# Reading a nanobody interface with ATP23, mutation by mutation

A lone tryptophan stands out among the proline-rich loops and short strands of this site on ATP23, a mitochondrial inner membrane protease from Basidiomycota. The binder is a 124-residue nanobody. All structures and binding outcomes here are computed, not measured.

Target sequence: MATPTPRHQETPQETTERERCEQWTDELFRTSPMVRFMTKHLSLLDCNPLSPLRTASSSSHATASARAQPKLVIAPCPPSIAGGFSPSLRSEPTSESSILLCSNRIFSKAHLEDTLSHEMVHWFDHCRFLVDWSNLRHHACSEIRAASLSGDCGFVREWQRRNYGFKLQHQNCVKRRAVLSILANPACAGDRQKAEQTVDEVFQSCFGDTRPFDEIY

Starting nanobody: EVQLVESGGGVVQPGRSLRLSCAASGFTVSSYSMHWVRQAPGKGLEWIGNIWTDGSTNYNPSLKSLVTISRDDSTNTLYLQMNSLRAEDTAIYYCARARPFFFIPPTFEFMDSWGKGTLVTVSS

The two are predicted to dock like this:
Amino acid sequence: MATPTPRHQETPQETTERERCEQWTDELFRTSPMVRFMTKHLSLLDCNPLSPLRTASSSSHATASARAQPKLVIAPCPPSIAGGFSPSLRSEPTSESSILLCSNRIFSKAHLEDTLSHEMVHWFDHCRFLVDWSNLRHHACSEIRAASLSGDCGFVREWQRRNYGFKLQHQNCVKRRAVLSILANPACAGDRQKAEQTVDEVFQSCFGDTRPFDEIY
Amino acid sequence: EVQLVESGGGVVQPGRSLRLSCAASGFTVSSYSMHWVRQAPGKGLEWIGNIWTDGSTNYNPSLKSLVTISRDDSTNTLYLQMNSLRAEDTAIYYCARARPFFFIPPTFEFMDSWGKGTLVTVSS
């Protein structure tokens, strides 16, 4: 008997959650102006999330989650995590970047769009600016950009949170989310003052950096 | 091409020890979090432990006293030492390489490369 690839046995609820996110992801790549824009600019950097894996074997990779977007992982996650970015290791020629979408933490297509867009900004920064993810300033800058350029700190979301005074509230939302993200970085080791100082030091330059939305190709 | 090949499995008597090897090619084993996972017949996957890029290890608490994971960077090989084997340790043993999603504990879905597995049968 051939040794099978190890498999996780999903509950019916986990299957429903994964399939729903797979469907929403397919729709977003086809129809979302934001997702399509980011895909185009990633492709111009030879970093297309839809391209085949460079190290794909001749064996099939045909699972439901890998079929259309082989560099996207749709999986259950711990609480408070909706997605993640896995940067390729520059020293490893077979390493590839990937995006995690947390199937059990994303409950609407709009939330998935924001999560996916957030992680695509990290991918863009990795490819365009050669981010060093162990450097807190680099990490904070990418978080400021991702929170600012995605929908999570947009007008409708802050209005729904009853945050009026949109200019300052948008920046405060972006700062808040960036601090929370870099607190989890091992180089920060949970030091809130260090996280806040780092975000404050890079905020103006990174918040104003709207690439690729301001680039002409 | 990324490839992981486990070896060292076979039939062993209860109470004995066994060392499994995982030869890696196409990547540097010390650049990734490397994992051992097993699957007993008719059961789900069971995480055994990992070795981080800095060489530190974590183990499944239920197996912690029975297993040791090590790595030889000069041969690009991962090892699993198992002691005091029992019938319930009968399983297919896999090595795997994890995608490093920052700040997220890895799950089996984060493993982007798996070996074919090596069967260990503990039988008198």

Numbering runs sequentially along each chain and follows no antibody scheme. The tryptophan is target W133, which initially touches F102 in the binder's third hypervariable loop, CDR3. That loop also lies across the target's strands, while CDR1 meets the loop around target E92 and the framework rests against the target's N-terminal stretch. Each step modifies the parent, meaning the best design so far.

## Step 1: R99V

Once R99V is in place in CDR3, the binder is predicted to bind about as before. The arginine packs against target V73 and hydrogen-bonds to target S98, whereas the short, nonpolar valine only grazes target Q69 and S86.

The pose shifts. Among other changes, binder F102 gains a backbone hydrogen bond with target F85, while binder F101 loses touch with target V73. Gains and losses may cancel, and the parent keeps R99.

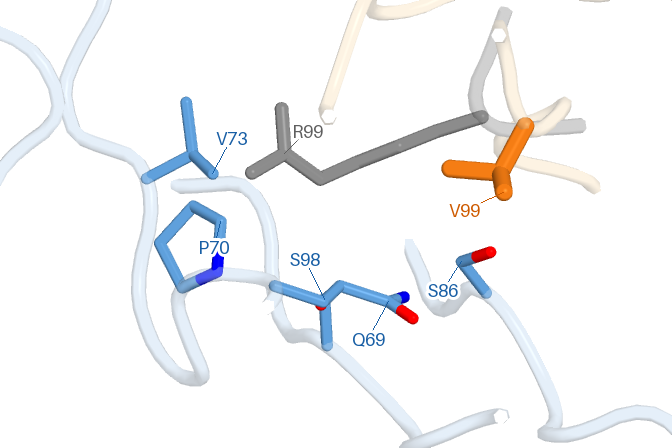
R99V near target Q69, V73, S86 and S98, with the old side chain gray, the new one orange and target residues blue. In every panel, a dashed line is a polar contact in that particular model; the text follows the consensus of the predictions, so the two can differ.

## Step 2: R99I

Introduce R99I and you get a predicted improvement in binding. Isoleucine also gives up the arginine's contacts, but it settles against target Q69. As the pose shifts, the backbone bond between binder F102 and target F85 appears again, and binder F108 meets target P78 and L100, while binder I104 leaves L100.

Isoleucine is one carbon larger than valine, and that reach may let it pack where valine falls short. R99I is carried forward.

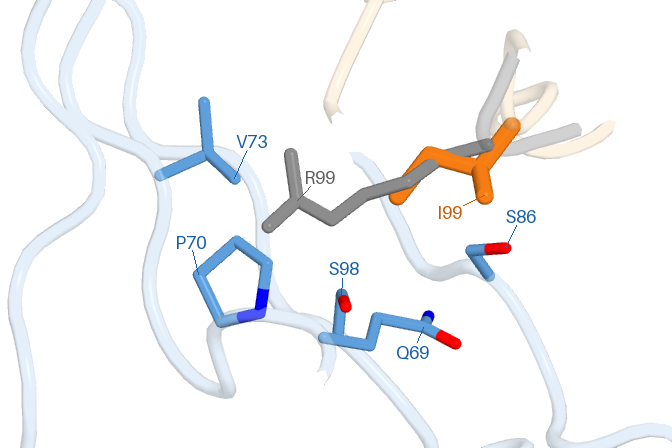
R99I beside target Q69, P70, V73, S86 and S98.

## Step 3: F101I

The CDR3 variant F101I shows a large loss in predicted affinity. In the parent, F101 nestles among target V73, G84, F85, S86, S98, I99 and L100, all on strands. With isoleucine, no reliable complex emerges, so there are no new contacts to inspect. A branched side chain probably cannot reproduce the fit of a flat ring here. The parent stays.

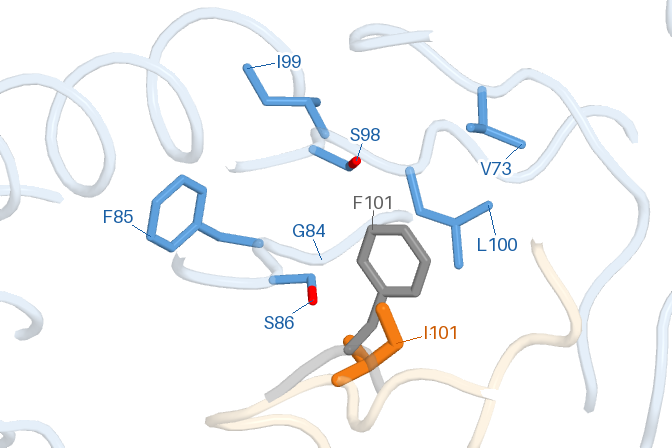
F101I among target V73, G84 to S86, and S98 to L100.

## Step 4: F101Y

The F101Y variant is predicted to bind the target worse. Tyrosine keeps most of the phenylalanine's packing and adds a hydrogen bond to target S98, but it loses target V73. Binder L45 also parts from target P6.

A new hydrogen bond need not be a net gain: the hydroxyl may cost more to strip of water, or to fit in, than the bond repays. F101 is retained.

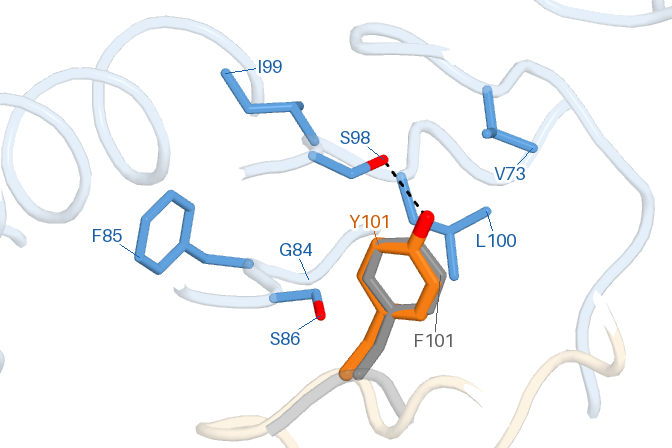
F101Y with target V73, F85, S86, S98 and L100.

## Step 5: F101L

Modelled binding after F101L is much weaker. The ring's broad contact with the strands gives way to a complex that cannot be placed with confidence. Leucine is hydrophobic and branches farther from the backbone than isoleucine, yet it also fares badly, which suggests that ring shape matters beyond greasiness. The mutation is dropped.

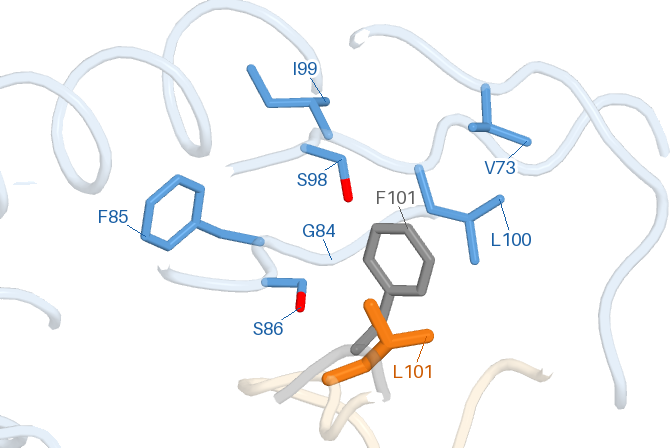
F101L against target V73, G84 to S86, and S98 to L100.

## Step 6: F103Y

In the CDR3 variant F103Y, the binder's predicted hold on the target is essentially unchanged. Both rings lie against target W133 and H139, and tyrosine also reaches target S181. Binder Y94 regains a contact with target P6.

This position seems to have room for a hydroxyl, but the added contacts bring no clear benefit. The parent keeps F103.

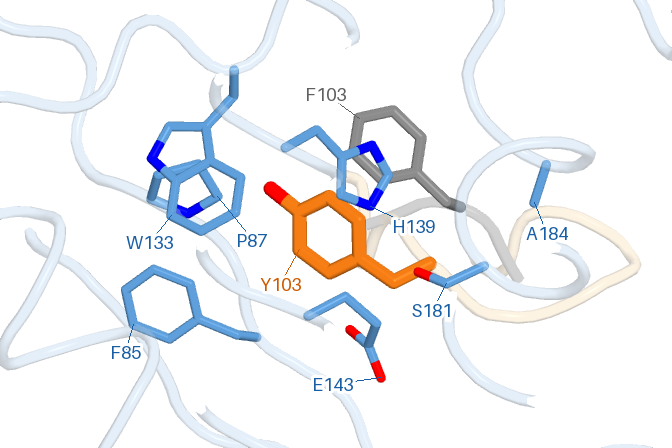
F103Y near target W133, H139, S181 and A184.

## Step 7: F27Y and T28R

Once CDR1 carries F27Y and T28R, the binder is expected to bind much as before. Either ring at binder position 27 merely brushes target E92 and T94. Binder R28 keeps the backbone hydrogen bond to E92 but replaces the threonine's other hydrogen bond with packing. No salt bridge appears, despite the opposite charges.

Elsewhere, binder V2 and Y32 gain hydrogen bonds to target R67 and S95, respectively, while binder F102 leaves target W133. Neither mutation is kept.

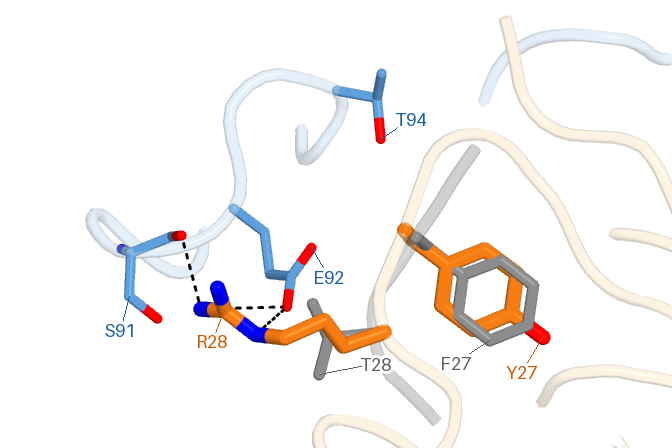
T28R and F27Y beside target S91, E92 and T94.

## Step 8: I99Y

Introduce I99Y and you get a steep decline in predicted binding. The parent's isoleucine rests on target Q69, while the tyrosine variant yields no trustworthy pose. Since long, flexible arginine is accommodated here, the difficulty may be the ring's rigid bulk. I99 remains.

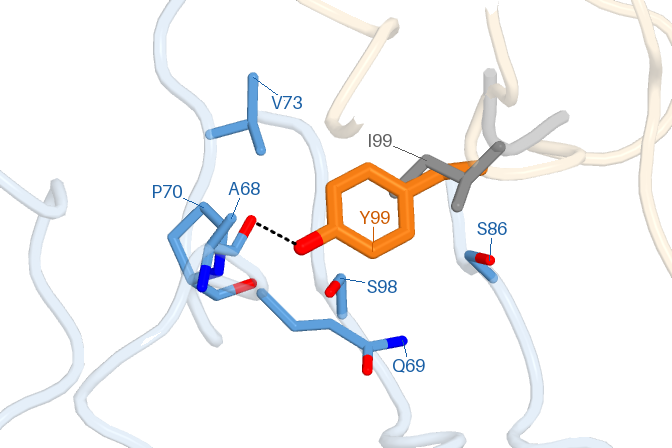
I99Y near target A68, Q69, P70 and S98.

## Step 9: S31H and F101T

The variant pairing S31H in CDR1 with F101T in CDR3 shows a large loss in computed affinity. In the parent, binder S31 hydrogen-bonds to target E92 and F101 sits against the strands. The variant has no dependable pose, and this step alone cannot divide the blame between its mutations. Both are discarded.

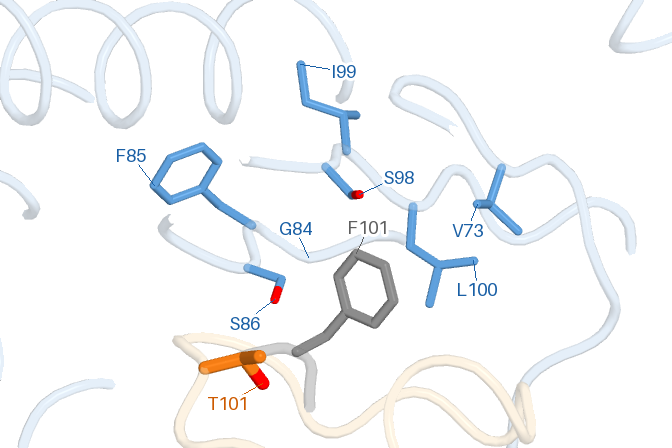
F101T among target V73, F85, S86, S98 and L100.

## Step 10: F101T

The F101T variant is predicted to bind far worse. Small, polar threonine presumably cannot cover the strand surface that phenylalanine occupies, and again no convincing complex forms. This mutation is enough to produce a loss like that in step 9, although the effect of S31H remains unknown. The parent is unchanged.

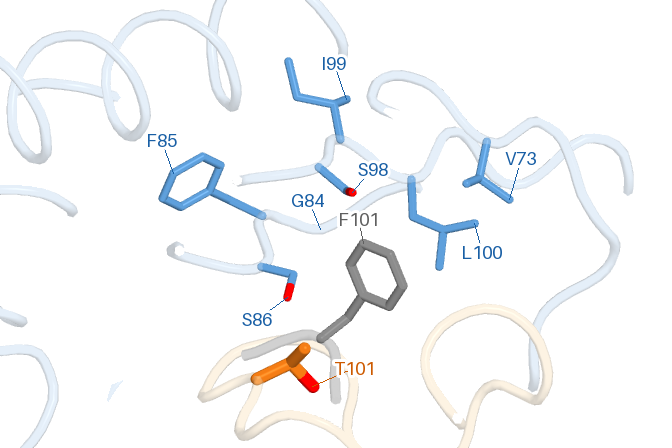
F101T with target V73, G84 to S86, and S98 to L100.

## Step 11: P100D and M111F

Predicted binding after P100D and M111F, both in CDR3, is stronger. Aspartate preserves the proline's backbone hydrogen bond to target S86. Binder M111 touches target P4, but its replacement makes no consistent target contact, so the mutated residues' own contacts do not explain the gain.

The pose shifts, bringing binder I99 onto target P70 and binder I104 back onto target L100. Binder F102 loses its backbone bond to target F85, and binder F108 leaves target P78 and L100. Removing proline's backbone constraint or adding a ring could reseat the loop, but neither mutation can be credited separately. Both enter the parent.

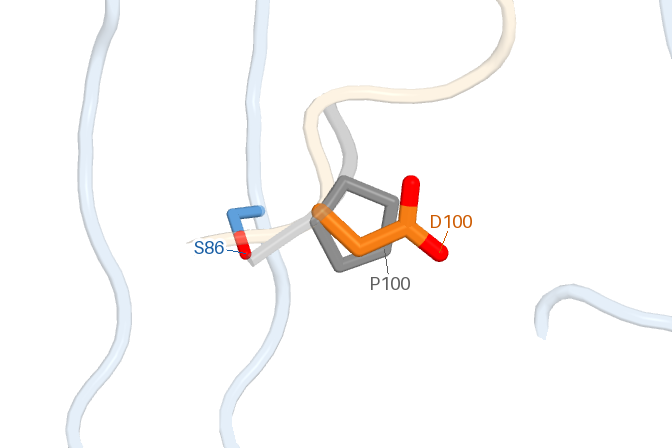
P100D beside target S86.

## Step 12: I99T

In the I99T variant, the binder's modelled hold on the target is weaker. Isoleucine now packs against target Q69, P70 and S98, whereas threonine only skims target S86 and S98. Binder D112 also loses its contacts with Q69 and P70. Threonine shares isoleucine's branching but apparently lacks the nonpolar reach to engage this target loop. I99 is kept.

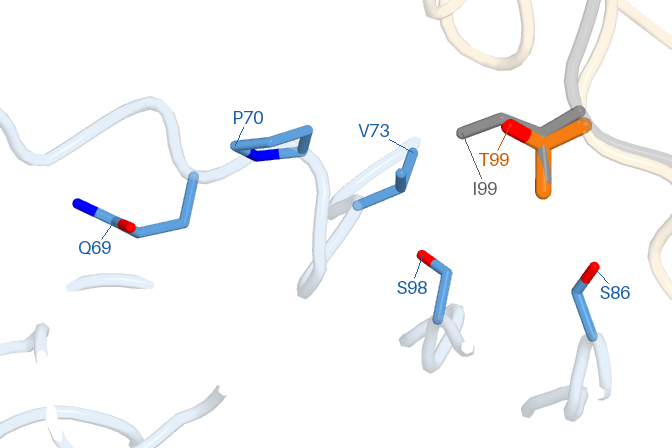
I99T near target Q69, P70, S86 and S98.

## Step 13: F101T

Once F101T is made in the current parent, the binder is predicted to bind far more loosely. The phenylalanine's strand contacts are the same as in the earlier parent, and its replacement again leaves no credible pose. D100 and F111 do not appear to ease the dependence on this ring, so F101 stays.

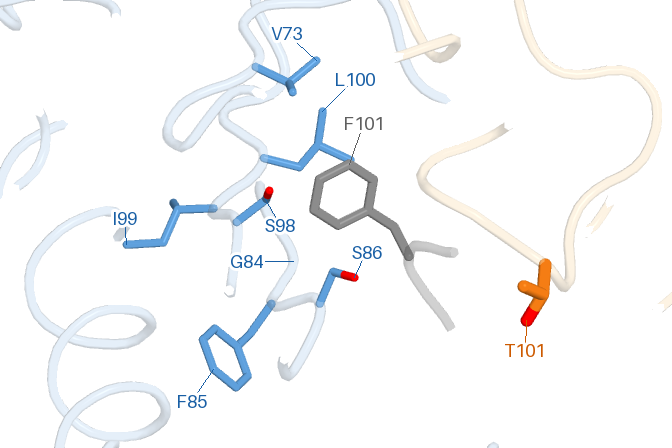
F101T laid onto the earlier design's pose, with target V73, G84 to S86, and S98 to L100.

## Step 14: F27H and I99V

The variant combining F27H in CDR1 with I99V in CDR3 shows a loss in predicted affinity. Binder position 27 stays marginal, with histidine just grazing target E92. Valine trades the isoleucine's packing for glancing contact with target S86 and S98. Binder D112 loses target Q69, and binder F103 loses target N185.

The resemblance to I99T points toward the shorter side chain at position 99, though F27H may contribute. Neither is carried forward.

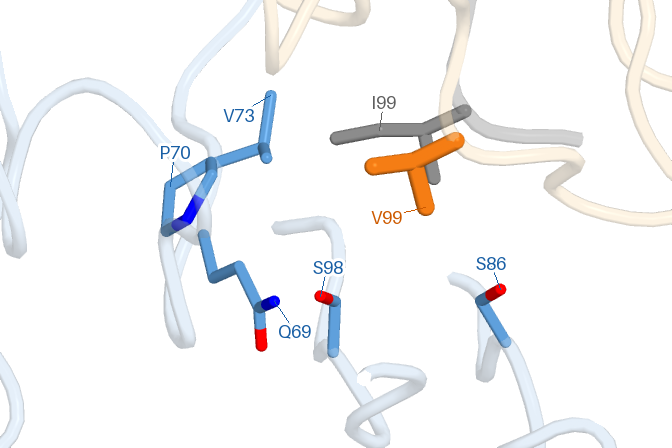
I99V beside target Q69, P70, S86 and S98.

## What this target wants from a binder

The best design comes from step 11 and carries R99I, P100D and M111F. Its predicted binding is far better than that of the starting nanobody, with moderate confidence in the modelled interface.

Final sequence: EVQLVESGGGVVQPGRSLRLSCAASGFTVSSYSMHWVRQAPGKGLEWIGNIWTDGSTNYNPSLKSLVTISRDDSTNTLYLQMNSLRAEDTAIYYCARAIDFFFIPPTFEFFDSWGKGTLVTVSS

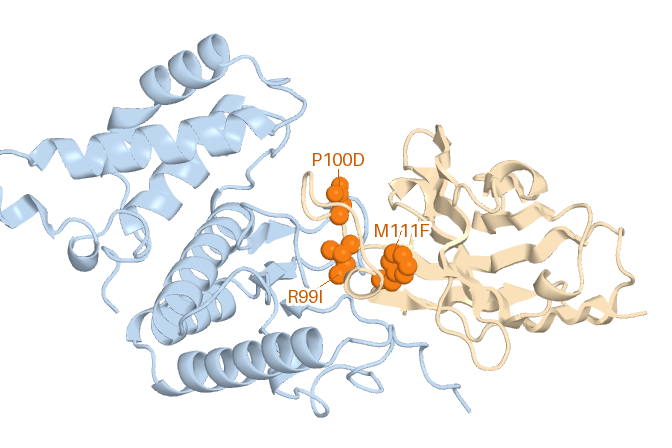
The whole final complex, with the target pale blue, the binder pale orange and side chains that differ from the start as orange spheres.

Above all, the predictions favor phenylalanine at binder position 101, seated on the target strands around V73, F85 and L100. Tyrosine is worse there, and isoleucine, leucine and threonine are far worse. At binder position 99 they favor isoleucine, a medium-sized nonpolar side chain that reaches target Q69 and P70. Valine and threonine seem too short, tyrosine seems too bulky, and arginine also does less well.

Binder D100 and F111 are favored as a pair, for reasons that remain uncertain. Position 103 accepts either phenylalanine or tyrosine, and the small polar T28 and S31 supply hydrogen bonds to target E92, although T28 is replaceable alongside F27Y. Overall, the predictions favor close nonpolar fit in CDR3 and argue against trading that fit for an extra hydrogen bond.